# Variants of a minibinder against RteC from Bacteroidota

The surface that the binder covered on the Bacteroidota protein RteC was mostly loop, with a little helix alongside. An extended stretch of valine, histidines and proline offered exposed backbone, and next to it lay tyrosine, methionine and leucine side chains, with an aspartate and a glutamate supplying negative charge. Nothing here was measured: the structures and the binding outcomes alike were computed predictions.

Target sequence: MVSTVAETLLGELLEKITQLEQENIREIVDPSSFMKITNHFMEALQSLVLEGNFSDQQEEIMFFKTVKPKFRSLQIYYLTLQEIILRKPSGCKKILVKFYTDEIRKICVFRCTNQQLINYYHSGATDMDALLFLRKVEVHPHWLLRPRLERDERFSTPADYLVAKFIATEKIQTFLCAELAKLEFHNPTENFNGGKKEYRWTGEAINLVELAYGLYYTGEINNGNAGIAEIVRLFETTFNIAIGKPSRRFAEIKQRKRLSKTKYLDQMKTAIDKRIDDDDEFVPRPNFR

Starting binder sequence: MRLDHYQKDGYLYGIARFDDGSVFFVYARLTPDSNIDRIVELMREAAYELHRLYLKMKALANN

The predicted pose of the binder on its target:
């Protein structure tokens, strides 16, 4: 019951965040409104937990492992964004690149320091959940670093904050990489393209190889007369990435033992199917902002 | 399994050694109301859970 209400609150929070983002798409200079909304929803979440009861330990674990961190990660994100905006230096591109790169390095340090918890969380393992995501747990593995000692223990567990911070670092890194890309886009060398928008492939190159062979074998380019090398060269030019020899890269795909030979194409299909399924279940509301 | 423990700076530390040579470190913050024997038993329980995860991960790596 607590978890059902909490998921509803999360949906409402995300809708309000989306509305604010649409209103501020060009001019996010002060995240104060985002911070007010995230704090309001966290207060509501805390009241829900303190006034209610979890039906069993598994509901408590799911709440502190997956639900609460989603709320807290937004608080961490907007606070960190505000700190970055306030500390952003004036100056040339070189100074700004260093500033954003140093912020990314802080994220790397956090992830290295907490590598065991993060690996546990990503693995989907549950064996340690009772030690990490229940309230009033007294014994911890030494690799669990808890810098805060004074929190309302009725609303905190050993690892929920660290998981929230990890989730927040993913959003912060996306922001920082986007800011770096804006600076690179204004690089004089890239400006020689007549102001055309530049596209970069940010995933694994092997996924692009898989896509290129899919286009080649289905034959929709130049009535099937486009060769694989031409398609790969088009991708290299368009996405500013080095793929290498197509046949060698395709041999890597053919030798997959544990993964589908069409892993990336399967992911693309699954992503489209999920969006279609979600739209069939969702009744969109008009965007008034 | 053998558990050694010691106190330092308001904490109880535990070192759990298993027959397969694996070693796990645990800790707990102490308060004036802390019962050391109870915390030591909680440390033993945590160490068995850590060892179980270790064995599961070791088995996966061998496949």

The 63-residue binder met this surface with its third strand and its helix. On the strand, F25 and Y27 made main-chain hydrogen bonds with target H142 and H140, respectively, while the helix ran from target E138 across L131 and M128 to Y120 and D127. All edits were in the binder, and each mutant was compared with the parent sequence, meaning the best design up to that point.

1. The first mutant changed R to Y at position 38, on the helix, where the arginine had formed a salt bridge with target E138. Predicted binding strength seemed lower than for the parent sequence, and R38 stayed. The tyrosine only grazed E138. A neutral ring cannot replace a charge pair, so the missing salt bridge was the likely cost.

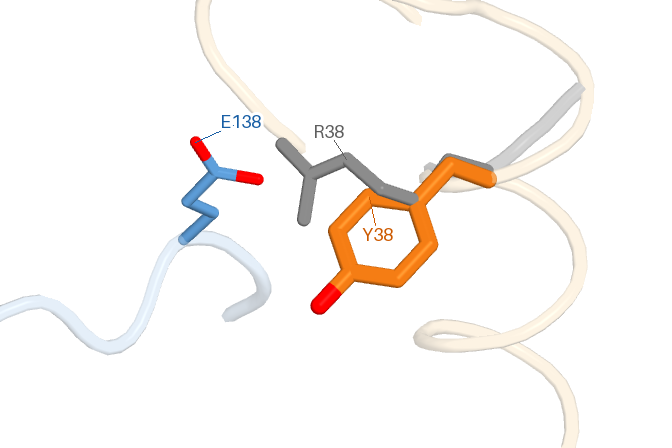
R to Y at position 38 beside target E138, with the old side chain in gray, the new one in orange and the target in blue. Each close-up shows one of several predicted models, with close polar atoms joined by dashes; the description keeps to bonds found in a majority of the models.

2. On the third strand, F to E at position 25 replaced a residue that lay against target H142 and shared a main-chain hydrogen bond with it. Upon this edit, the complex was predicted to form more readily, and E25 entered the parent sequence. Glutamate kept both interactions, so the contacts did not explain the gain. Possibly a flexible side chain suited this spot better than a bulky aromatic ring.

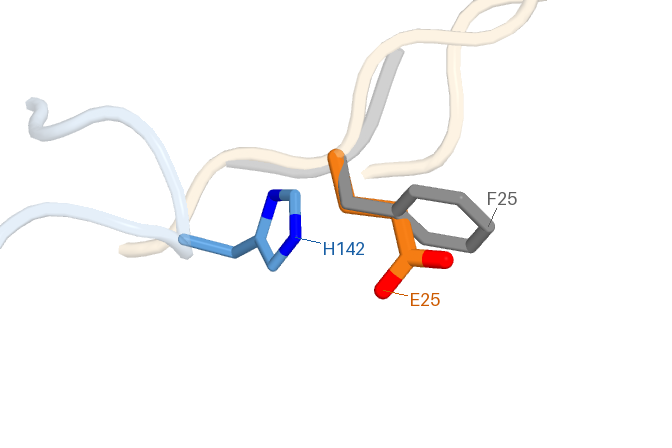
F to E at position 25, shown with target H142.

3. The edit I to F at position 39 fell on a helix residue that had only brushed target E138 and V139. Given this change, binding was expected to be greatly diminished, and I39 was retained. The mutant could not be placed on the target with confidence, so its contacts were unknown. The rigid ring may have been too large for the space beside the target loop, or may have disturbed the binder's own packing.

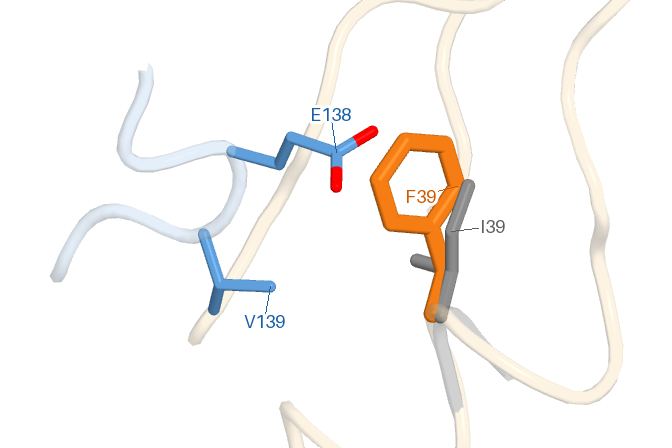
I to F at position 39, laid onto the pose of the parent sequence near target E138 and V139.

4. One turn along the helix came M to L at position 43, where methionine had rested against target V139. Modelled binding strength seemed far lower than for the parent sequence, which kept M43. No reliable bound arrangement emerged. Both residues are hydrophobic, so shape was probably at issue: leucine is shorter and branched, and may not reach where a flexible methionine can.

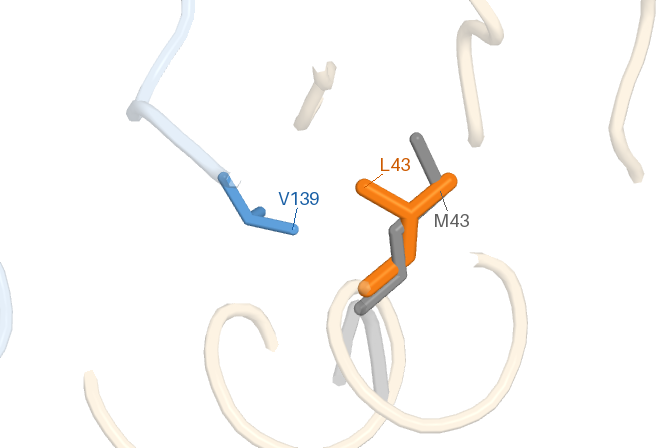
M to L at position 43, overlaid on the pose of the parent sequence with target V139.

5. This mutant carried R to Q at position 52, a helix site in only marginal contact with target D127. With the edit, the complex was predicted to form less readily, so R52 remained. Glutamine found no lasting partner on the target. Opposite charges attract even without close contact, and the arginine may have contributed simply by being positive near D127.

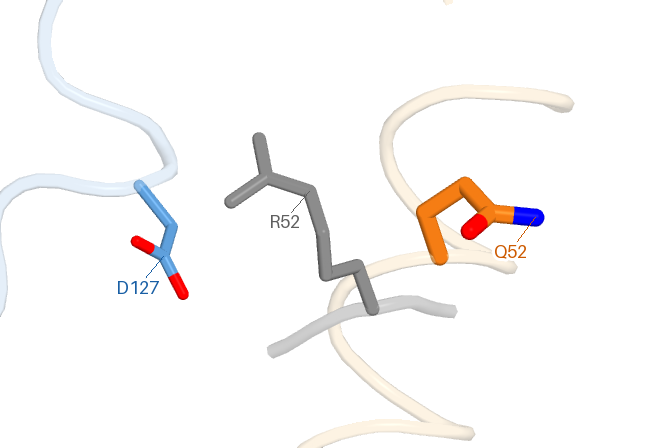
R to Q at position 52, shown with target D127.

6. Back on the third strand, A to F at position 28 altered a residue that had sat against target V139. Given the phenylalanine, expected binding was sharply diminished, and the alanine was kept. The prediction did not settle on a trustworthy pose. A methyl group already reached V139, so there was probably no room for a ring.

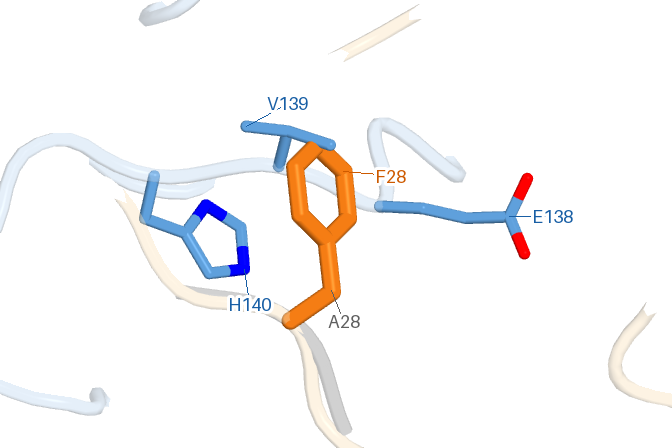
A to F at position 28, superimposed on the pose of the parent sequence with target E138, V139 and H140.

7. In the helix, E to I at position 49 replaced a glutamate that, in the parent sequence, made only glancing contact with target D127 and L131. Computed binding strength seemed far higher for this mutant, and I49 was carried forward. The isoleucine nestled against target M128 and L131. It likely helped by covering these nonpolar side chains, and perhaps also by removing a negative charge from the neighborhood of D127.

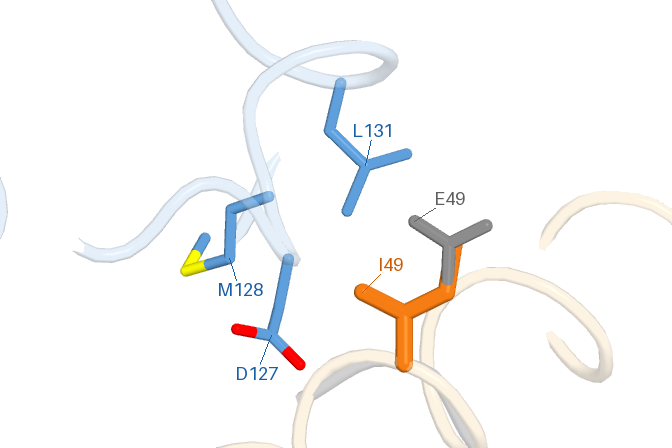
E to I at position 49, with target D127, M128 and L131.

8. Three helix edits came together: L to K at position 42, A to L at position 46 and L to N at position 50. L42 had skimmed target E138 and V139, A46 had met target L131, and L50 had leaned on target M128 and P141. Upon these edits, the modelled complex formed much less readily, and none was adopted. K42 lay against V139, and L46 reached target L131, V139, H140 and P141, but N50 made only faint contact with target M128, P141 and W143. Elsewhere, binder V26 lost target H140, and binder I49 traded L131 for target D127. Crowding at 46 and the loss of a hydrophobic side chain at 50 were both plausible causes, which this mutant could not separate.

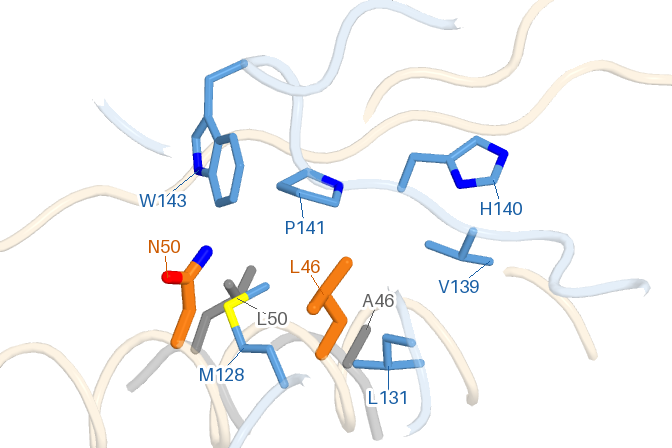
A to L at position 46 and L to N at position 50, with target M128, L131, V139, H140, P141 and W143.

9. The edit A to L at position 46 was then made alone, again replacing the alanine that touched target L131. Given this single edit, expected binding was greatly diminished, and A46 stayed. Leucine spread across target L131, V139, H140 and P141, and binder L42 now met V139, but binder V26 lost target H140 and binder I49 lost target M128. The larger side chain seemed to act as a wedge, making its own contacts at the expense of others. It could have accounted for much of the previous result, leaving the effects of K42 and N50 unresolved.

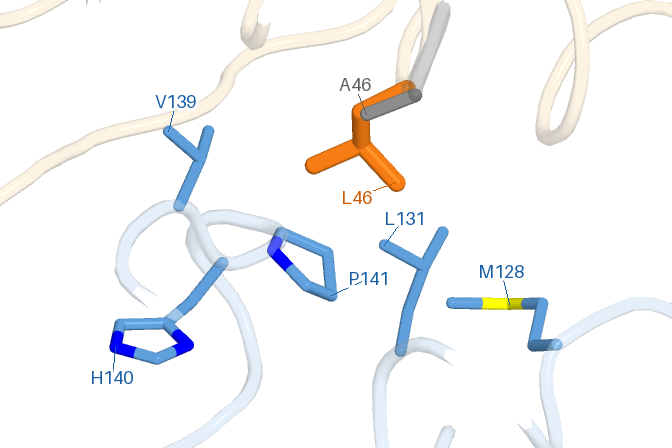
A to L at position 46, with target M128, L131, V139, H140 and P141.

10. Another mutant combined K to E at position 8, I to L at position 39 and L to H at position 53. K8, on the first strand, had no consistent contact with the target. On the helix, I39 had brushed target E138 and V139, and L53 had lain against target Y120, D127 and M128. Predicted binding strength seemed higher than for the parent sequence, and all three edits were kept. H53 preserved the leucine's contacts and added a hydrogen bond to D127, L39 settled against E138, and binder L50 picked up target L131, while E8 remained unengaged. A better fit along the helix was a reasonable explanation, although no single edit could be credited.

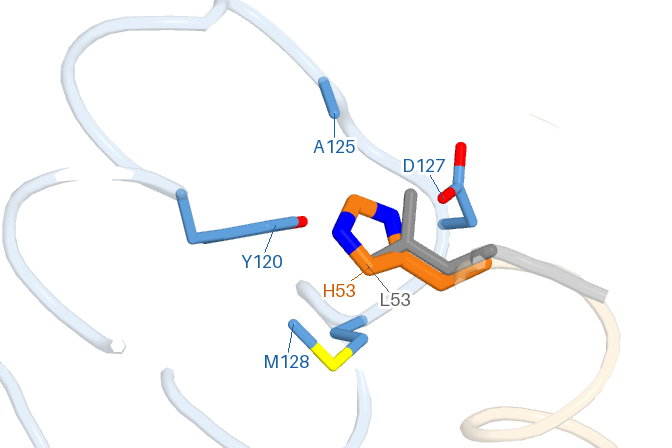
L to H at position 53, with target Y120, A125, D127 and M128.

11. Next came V to Y at position 26, R to D at position 38 and K to R at position 56. On the third strand, V26 had contacted target V139 and H140, while R38 and K56 on the helix had formed salt bridges with target E138 and D127, respectively. With these edits, the complex was predicted to form far less readily, and the parent sequence stood. Y26 kept the valine's partners, and R56 kept the bridge while also resting on D127, but D38 had no stable contact. Binder L42 gained V139, and binder L50 lost target L131. Replacing a salt bridge with a like charge near E138 probably hurt, in keeping with the first mutant, though the bulk of Y26 may also have contributed.

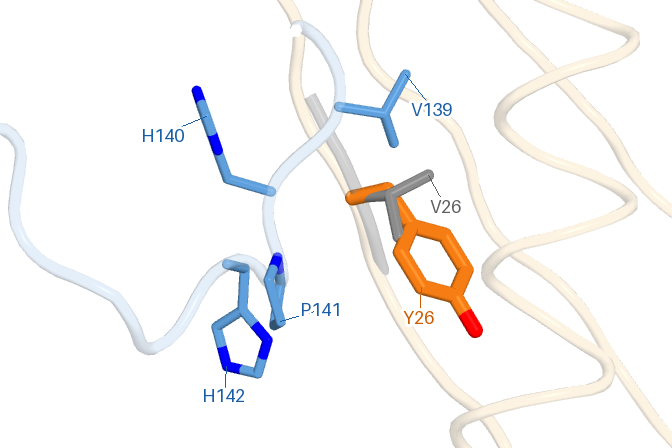
V to Y at position 26, with target V139, H140, P141 and H142.

12. On the second strand, Y to F at position 11 removed the hydroxyl from a residue with no persistent target contact. Given this edit, expected binding was essentially unaltered, and Y11 was retained. Phenylalanine did not engage the target either, and binder A28 slipped away from target V139 at no evident cost. The hydroxyl apparently mattered little to the interface.

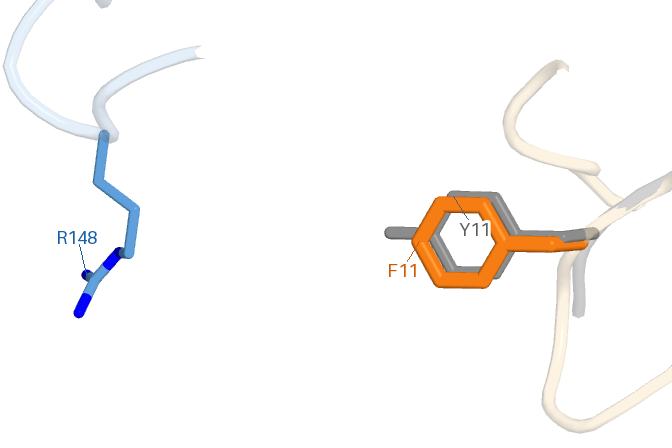
Y to F at position 11, shown with target R148.

13. The edit E to M at position 25 revisited the strand residue that lay against target H142 and hydrogen-bonded to its backbone. Computed binding strength seemed about level with the parent sequence, so E25 stayed. Methionine made the same interactions, although binder A28 again lost target V139. Since a neutral residue served about as well, the earlier gain here probably owed more to exchanging the ring for a flexible chain than to adding a charge.

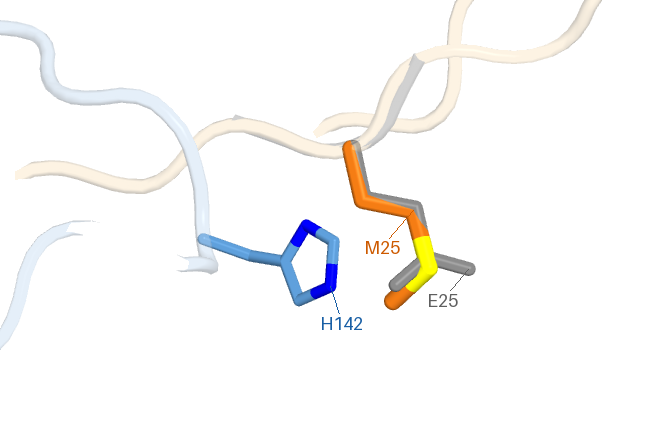
E to M at position 25, shown with target H142.

14. In the helix, H to Y at position 53 replaced the histidine that touched target Y120, D127 and M128 and hydrogen-bonded to D127. Upon this edit, the modelled complex formed about as readily, and H53 was kept. Tyrosine covered the same residues and extended to target A125, but lacked the hydrogen bond. Either the wider contact made up for that bond, or the bond had been worth little.

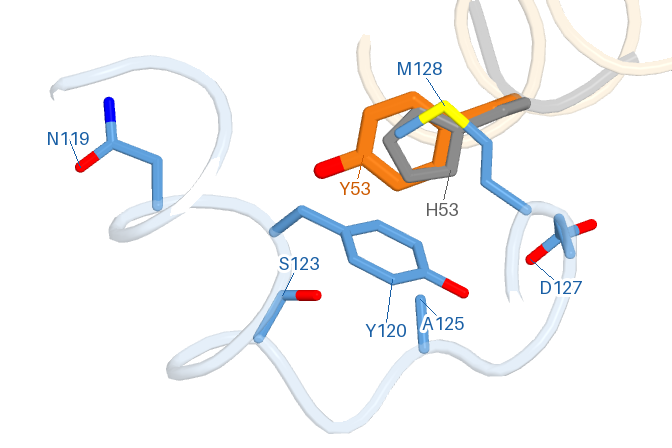
H to Y at position 53, with target N119, Y120, S123, A125, D127 and M128.

The best design overall was the tenth mutant. It carried K to E at position 8, F to E at position 25, I to L at position 39, E to I at position 49 and L to H at position 53. Its interface was modelled with confidence, and its predicted binding was far better than that of the starting design.

Final binder sequence: MRLDHYQEDGYLYGIARFDDGSVFEVYARLTPDSNIDRLVELMREAAYILHRHYLKMKALANN

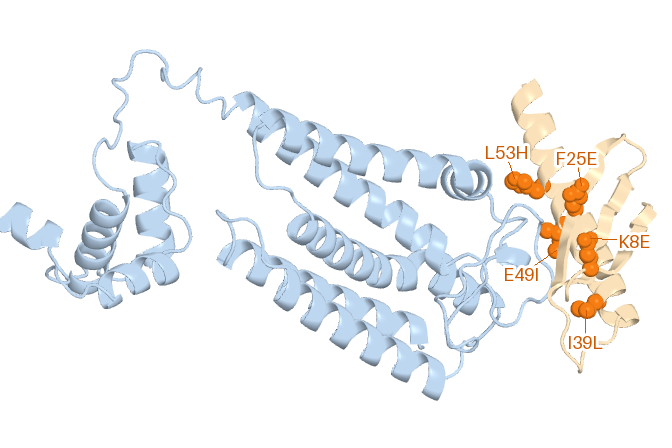
The whole final complex, with the target in pale blue, the binder in pale orange and the side chains that differ from the start as orange spheres.

Taken together, the predictions favored a binder that paired a strand with the target loop and laid a closely fitted helix beside it. Binder positions 25 and 27 supplied the main-chain hydrogen bonds to target H142 and H140, with flexible glutamate or methionine preferred to phenylalanine at 25. Binder Y27, which was never varied, also contacted target P141 and bonded to the backbone of target L144. Around target V139 and L131, fit appeared to matter more than added hydrophobic bulk: the best design kept V26, alanines at 28 and 46, and methionine at 43.

Over target M128 and L131, the predictions favored a nonpolar face, with isoleucine at 49 giving the clearest single gain next to binder L50. Histidine and tyrosine served about equally at 53. Positive residues suited the target's acids, with binder R38 paired with target E138, and binder R52 and K56 near target D127. The changes to avoid, by these predictions, were phenylalanine at 28 or 39, leucine at 43 or 46, glutamate at 49, and the loss of positive charge at 38 or 52.